The target is the urease accessory protein UreE from Cyanobacteriota, possibly a single domain of it.

Target sequence: MALELTHRLPPNEQTIAHFSLSLTAEERTRSRHYFETAEGQGLYLRLPRGTMLRHGDLLRSSDEVTWVRILAKPEPVMTVMAHTPLDLLRGAYHLGNRHVPLEVKATYLRLSPDPVLRVMLDQLGLHVIETIAPFEPETGAYGHSPAHSHEPEHTRDRQHRP

Starting minibinder sequence: GLSLEERADIVIEEAIKEAEEKGFTSDEINVLMGLVEAYYGTLDEEDYKNMKEAYDNTPNKEELLKKAIKIMKEVVKKAEQ

A model of the two together, with the target as the first chain:
Amino acid sequence: MALELTHRLPPNEQTIAHFSLSLTAEERTRSRHYFETAEGQGLYLRLPRGTMLRHGDLLRSSDEVTWVRILAKPEPVMTVMAHTPLDLLRGAYHLGNRHVPLEVKATYLRLSPDPVLRVMLDQLGLHVIETIAPFEPETGAYGHSPAHSHEPEHTRDRQHRP
Amino acid sequence: GLSLEERADIVIEEAIKEAEEKGFTSDEINVLMGLVEAYYGTLDEEDYKNMKEAYDNTPNKEELLKKAIKIMKEVVKKAEQ
Repeated sequence: MALELTHRLPPNEQTIAHFSLSLTAEERTRSRHYFETAEGQGLYLRLPRGTMLRHGDLLRSSDEVTWVRILAKPEPVMTVMAHTPLDLLRGAYHLGNRHVPLEVKATYLRLSPDPVLRVMLDQLGLHVIETIAPFEPETGAYGHSPAHSHEPEHTRDRQHRP
Repeated sequence: GLSLEERADIVIEEAIKEAEEKGFTSDEINVLMGLVEAYYGTLDEEDYKNMKEAYDNTPNKEELLKKAIKIMKEVVKKAEQ
């Protein structure tokens, strides 16, 4: 029988979780979805729409007696390094300008594998390593984009929008 | 009265119970949930995207839709009585 999970709380080391749910970054964007734990326990996430889950977050069942801890599942990523901090900042700027979900750290960037972006990053002189790792892109505190644009690339018809 | 979203949530909970008893996979359950949301008009763009991904992952698409629609119709009928 599936557990209905209706509340999200930030990480709390004092809370003992009954289950863990290991999710990729994309899966952690799903606020209303059915998942299954490694043990075969069905979980129905019914969180407020738009809720973003982060590594360590706790979900509480609707009857308030069961806790589930969210873990960032290791997944294919591109890890980006640079010789200078300025080059890394420029990389983050160009990737952000393309609306790429991006993990930003002082010494590296991380993003989902993308061969077109790989070429762009190489041309910027950045060092790209493909590996399996947890991926925790920046959450959108800066979702500062009232005119929502999600075009994968800017087109030749820049005077026309759908 | 209950909102359409509240009605959809009640039906989804019952539909999941039925689907688990019948051995549905997680992808099949996510398709079923999207069908219920579509019936109540509460399927937003994010939910549609996720339902479509689950559907694309399902090998026997016609059989999935047949089974899921059957469960949805039965559960909706009970909920509207």

All structures and changes in binding described here are computational predictions, not experimental observations.

The first variant combines p.Glu46Gln and p.Asp47Gln in binder helix 3, and the modelled interface improves. Glu46 only grazes target Thr29, Arg30 and Ser31, whereas Gln46 hydrogen-bonds to the side chain and backbone of Thr29. Asp47 gives up a salt bridge with target Arg49, leaving Gln47 in light contact with target Arg32, and binder Lys49 loses its salt bridge with target Glu26. Neutral amides, which both donate and accept hydrogen bonds, may suit this patch better than acids. Both swaps are carried forward in what becomes the current lead.

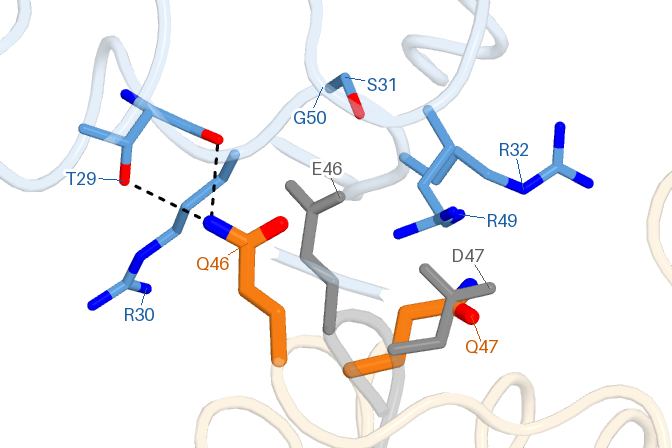
The swaps p.Glu46Gln and p.Asp47Gln near target Thr29, Arg30, Arg32 and Arg49, with old side chains gray, new ones orange and target residues blue. Throughout, dashed lines are the polar contacts of just the one model drawn; the text goes by what most predictions agree on, which may be fewer bonds.

With p.Asp9Glu and p.Glu20Asp in helix 1, the binder is far less likely to bind, by the model, and the lead is unchanged. Glu9 keeps the salt bridge that Asp9 makes with target Arg32 but loses the one with Arg46. Glu20 rests against target Met1, Ala2 and Tyr34, hydrogen-bonding to the Ala2 backbone and to Tyr34, while the shorter Asp20 makes only a hydrogen bond to the Met1 backbone. Charge is conserved, so side-chain length probably matters at one or both positions.

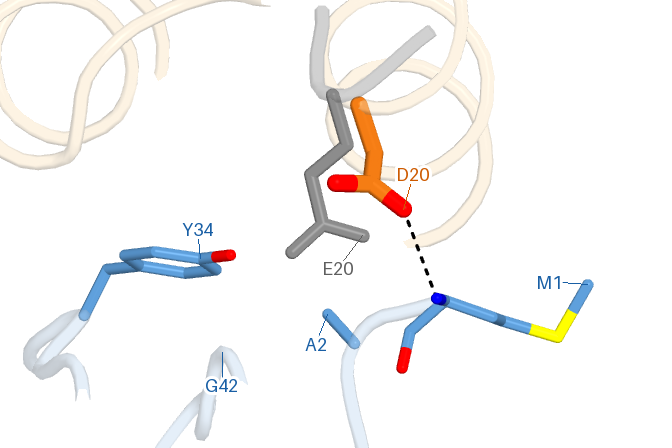
The swap p.Glu20Asp beside target Met1, Ala2 and Tyr34.

The helix 3 swap p.Glu53Gln leaves the modelled interface essentially unchanged and is not retained. Glu53 forms a salt bridge with target Arg30 but also lies near the like charge of target Glu26. Gln53 removes that repulsion and hydrogen-bonds to Arg30 instead, so the gain and loss may cancel.

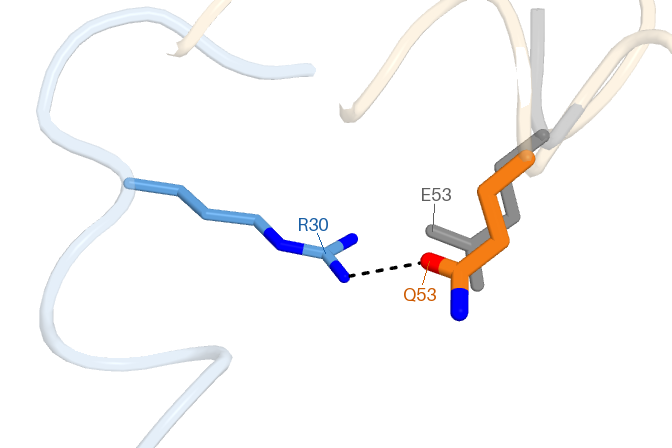
The swap p.Glu53Gln next to target Arg30.

Introducing p.Thr42Val in the loop after helix 2 makes the binder more likely to bind, by the model. Thr42 has no persistent contact with the target, and Val42, similar in size but nonpolar, only brushes target Arg49. Nearby, binder Gln47 gains a hydrogen bond to the backbone of target Arg32. The benefit may therefore be indirect, through the way the loop positions helix 3. This variant becomes the current lead.

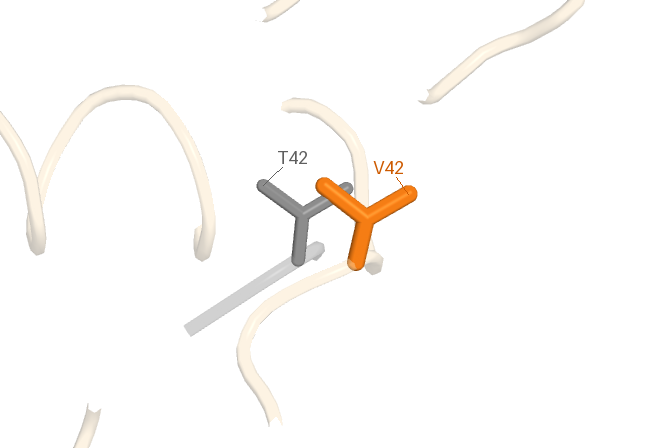
The swap p.Thr42Val, with no target residue near enough to be drawn.

For p.Glu13Val in helix 1, the modelled interface holds about level, and the lead stays. Glu13 sits close to the like-charged target Glu4, whereas Val13 lies against Glu4 and Tyr44 without that repulsion. The binder also shifts on the target. Its Asp9 gains a hydrogen bond to target Tyr44 and its Met33 meets target Tyr34, but the Asp44 salt bridge to target Arg49, the Gln47 bond to the Arg32 backbone and the Asn50 packing against Arg30 disappear. These losses plausibly offset the gains.

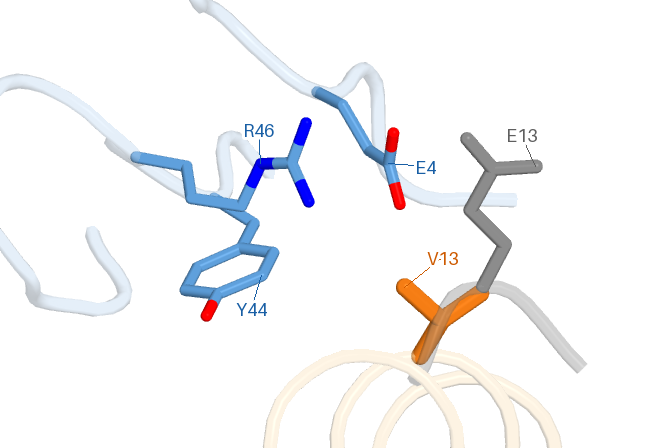
The swap p.Glu13Val among target Glu4, Tyr44 and Arg46.

The modelled interface deteriorates with p.Gln47Asp, which restores the starting residue, and the swap is dropped. Gln47 lies along target Arg32 and hydrogen-bonds to its backbone; Asp47 trades this for a salt bridge with target Arg49. That arginine already pairs with other binder acids, so a further partner may be worth less than the contact with the strand.

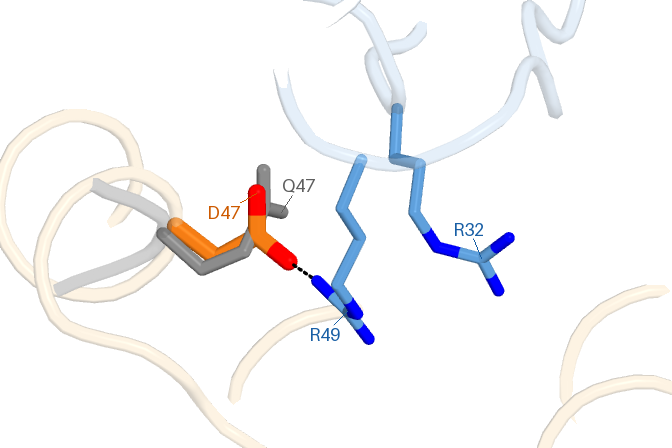
The swap p.Gln47Asp near target Arg32 and Arg49.

Reverting both amides, with p.Gln46Glu and p.Gln47Asp, leaves the binder less likely to bind than the current lead, by the model. Asp47 again exchanges target Arg32 for Arg49. In this lead Gln46 only skims target Glu26, Thr29 and Arg30, and Glu46 skims just Thr29. Since p.Gln47Asp is unfavorable by itself, the result says little about position 46. Both glutamines stay.

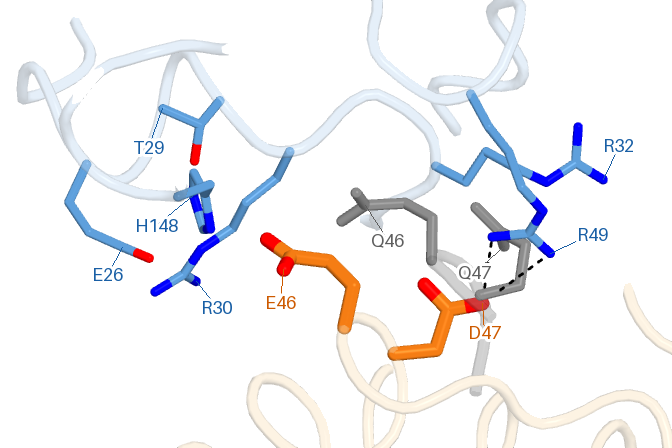
The swaps p.Gln46Glu and p.Gln47Asp with target Glu26, Thr29, Arg30, Arg32 and Arg49.

When p.Asp9Ser in helix 1 is paired with p.Asn50Gln in helix 3, the modelled interface deteriorates, and neither swap is kept. Ser9 still contacts target Arg46 but, being uncharged, cannot form the salt bridges of Asp9 with Arg32 and Arg46. Gln50 lies against target Arg30 and His33 as Asn50 does, but moves its hydrogen bond from Arg30 to His33, and binder Met33 gains contact with target Tyr34. The lost charge is a plausible cause, although the swaps are not separated.

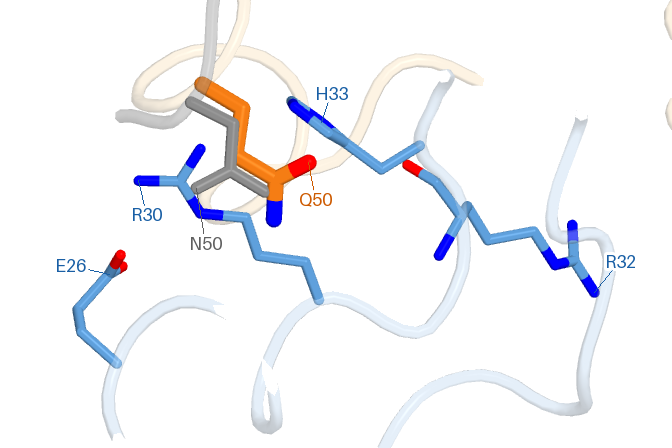
The swap p.Asn50Gln near target Arg30, Arg32 and His33.

A variant carrying p.Glu5His and p.Gln46Glu is less likely to bind, by the model, and is set aside. Near the start of helix 1, Glu5 forms a salt bridge with target Arg49, whereas His5 finds no lasting partner. Glu46 leaves the light contacts of Gln46 around target Thr29 and rests against target His148. Removing an acid from beside the arginine could explain the decline, but either swap may contribute.

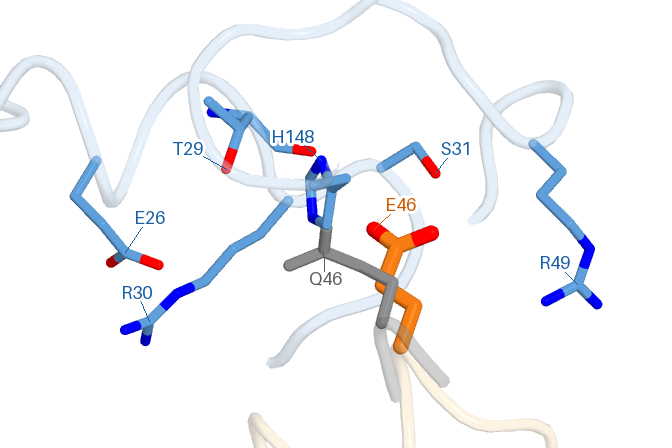
The swap p.Gln46Glu with target Glu26, Thr29, Arg30 and His148.

Combining p.Glu20Asp with p.Asn50Arg causes the modelled interface to deteriorate, so the current lead stands. Asp20 again reaches only the backbone of target Met1, abandoning Ala2 and Tyr34. Arg50 gains a salt bridge with target Glu26 and a hydrogen bond to Thr29, but it replaces the Asn50 hydrogen bond to target Arg30 with a close approach of positive charges. The binder moves, easing its Glu53 away from Glu26 while breaking the Asp44 salt bridge to Arg49 and the Gln47 bond to the Arg32 backbone. The new contacts apparently fail to cover these losses.

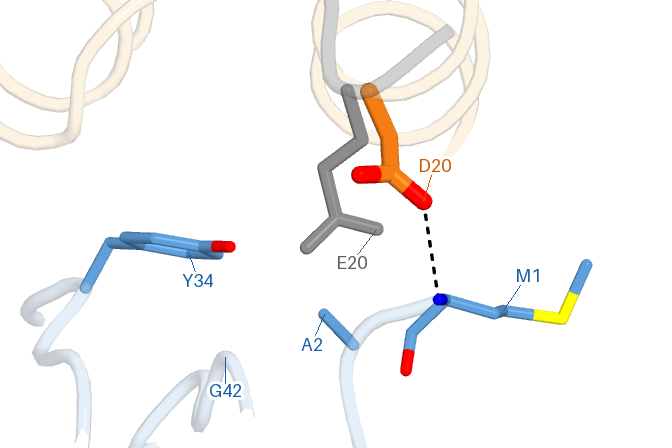
The swap p.Glu20Asp facing target Met1, Ala2 and Tyr34.

With p.Gln47Arg and p.Glu53Gln, the binder is about as likely to bind as the current lead, by the model, and the pair is not adopted. Arg47 preserves both the packing against target Arg32 and the hydrogen bond to its backbone. Gln53 again hydrogen-bonds to target Arg30 in place of a salt bridge, and binder Glu37 loses its salt bridge with target Arg49. Taken with the Asp47 variants, this suggests that position 47 needs a long hydrogen-bond donor more than a negative charge.

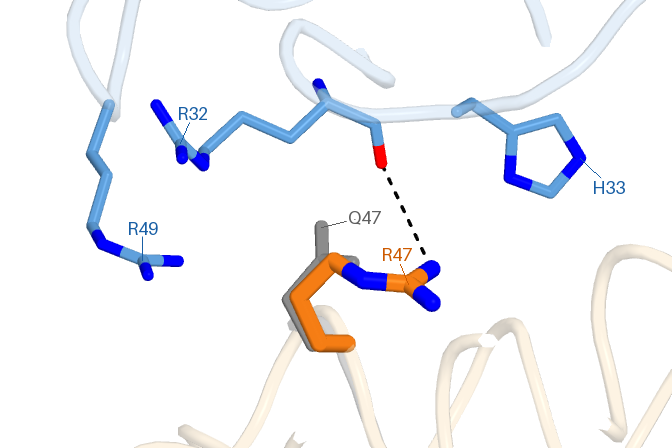
The swap p.Gln47Arg beside target Arg32, His33 and Arg49.

The modelled interface improves when p.Glu13Val is joined by p.Asn60Asp, and this variant becomes the current lead. Val13 removes the acid near target Glu4 and settles against target Tyr44, this time without the losses seen around helix 3. Position 60, in a binder loop, makes no sustained target contact as either Asn or Asp. Because p.Glu13Val alone makes little difference, Asp60 seems to contribute, by itself or in combination, but the contacts do not show how.

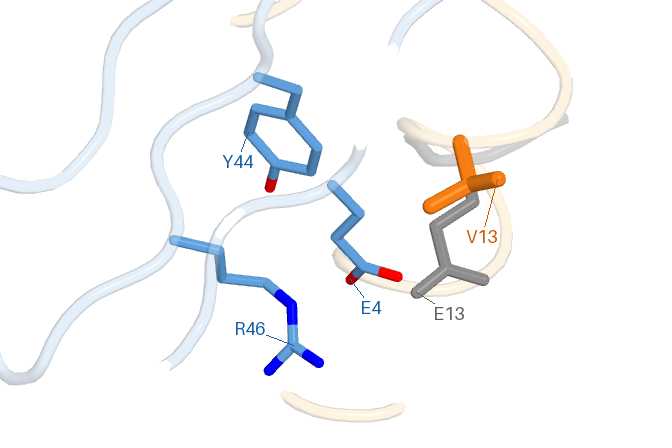
The swap p.Glu13Val with target Glu4, Tyr44 and Arg46.

After p.Asp9Leu in helix 1 and p.Glu37Ala in helix 2, the binder is much less likely to bind, by the model, and both swaps are discarded. In the lead, Asp9 forms salt bridges with target Arg32 and Arg46, and Glu37 with target Arg49. The variant cannot be placed reliably on the target, so its contacts are unknown. Nonpolar side chains probably leave this arginine cluster with too few partners, though the share of each swap is unclear.

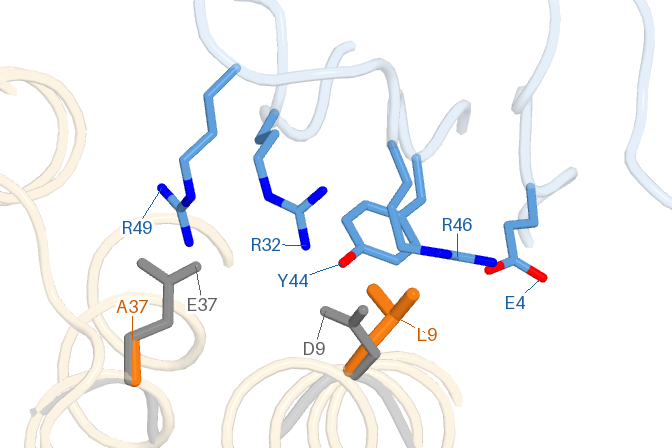
The swaps p.Asp9Leu and p.Glu37Ala, laid onto the earlier design's pose, near target Arg32, Arg46 and Arg49.

On its own, p.Glu20Lys makes the modelled interface deteriorate sharply, and Glu20 is retained. Lys20 forms a salt bridge with target Glu36 but gives up the contacts with Met1, Ala2 and Tyr34. Elsewhere, binder Asp9 gains a hydrogen bond to target Tyr44 and the Val42 backbone gains one to Arg49, while Asn50 comes away from His33. Lysine cannot accept a hydrogen bond as a carboxylate does, which likely makes it a poor partner for the target's N-terminal backbone.

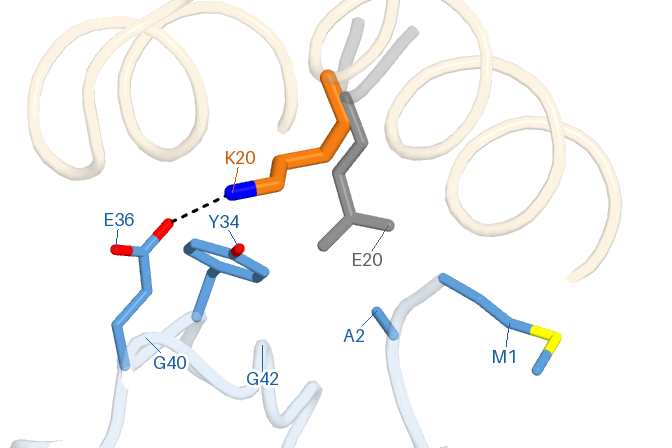
The swap p.Glu20Lys among target Met1, Ala2, Tyr34 and Glu36.

With p.Glu20Arg, the model finds the binder far less likely to bind, and the lead is again unchanged. Arg20 keeps the packing and a hydrogen bond with target Tyr34 and adds a salt bridge with Glu36, but it leaves Met1 and Ala2. The extra hydrogen bonds from binder Asp9 and Val42 recur, and Glu37 loses its salt bridge with target Arg49. Asp, Lys and Arg at position 20 all forfeit the Ala2 backbone bond and the packing on Met1 and Ala2, which points to these as the contacts that matter.

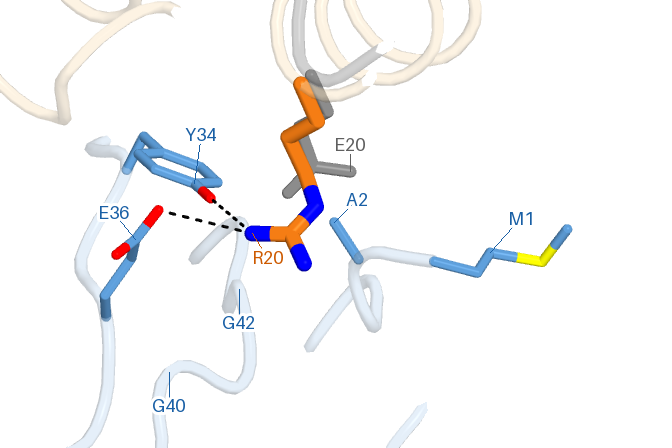
The swap p.Glu20Arg among target Met1, Ala2, Tyr34 and Glu36.

For p.Asn30Leu in helix 2 with p.Lys49Asn in helix 3, the modelled interface deteriorates markedly, and neither is carried forward. Leu30 still rests on target His33 and Tyr34 but cannot make the Asn30 hydrogen bonds to His33 and the Tyr34 backbone. Binder Lys49 has only a glancing contact with target Glu26, Asn49 has no stable one, and binder Glu53 no longer sits near Glu26. Leaving polar groups on the target strand unpaired is the likelier cause, although no variant isolates it.

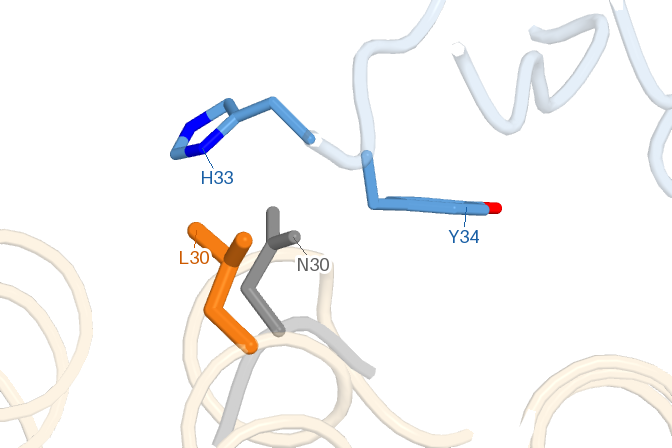
The swap p.Asn30Leu against target His33 and Tyr34.

The best design overall carries p.Glu13Val, p.Thr42Val, p.Glu46Gln, p.Asp47Gln and p.Asn60Asp. By the model it is far more likely to bind than the starting design, and its interface is predicted with confidence.

Final minibinder sequence: GLSLEERADIVIVEAIKEAEEKGFTSDEINVLMGLVEAYYGVLDEQQYKNMKEAYDNTPDKEELLKKAIKIMKEVVKKAEQ

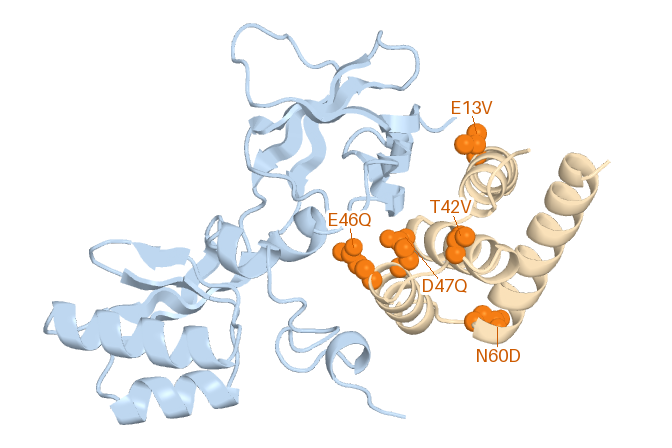
The whole final complex, with the target pale blue, the binder pale orange and side chains that differ from the start shown as orange spheres.

For this target, the predictions favor a nonpolar center surrounded by well-placed polar side chains. Binder Ile12, Val13, Ile16, Ile29 and Met33 cover target His33, Tyr34 and Tyr44, although only position 13 is varied among them. The clearest preference is for glutamate at binder position 20, with the charge and reach to engage target Met1, Ala2 and Tyr34. Binder Glu5, Asp9, Glu37 and Asp44 supply acids for target Arg32, Arg46 and Arg49, and binder Asn30 supplies an amide for His33 and the Tyr34 backbone; the support for these comes from contacts and, except for Asp44, from paired swaps. Position 47 favors a long donor such as glutamine that reaches the Arg32 backbone, with Gln46 alongside able to bond to target Thr29. Valine is preferred to threonine at position 42, while position 53 accepts either Glu or Gln.

The predictions argue against a shorter or positive side chain at position 20 and against aspartate at 47. More tentatively, they disfavor removing the acids that face the arginines or placing a nonpolar residue at 30. A new salt bridge is not expected to help when it costs a hydrogen bond to the target's backbone.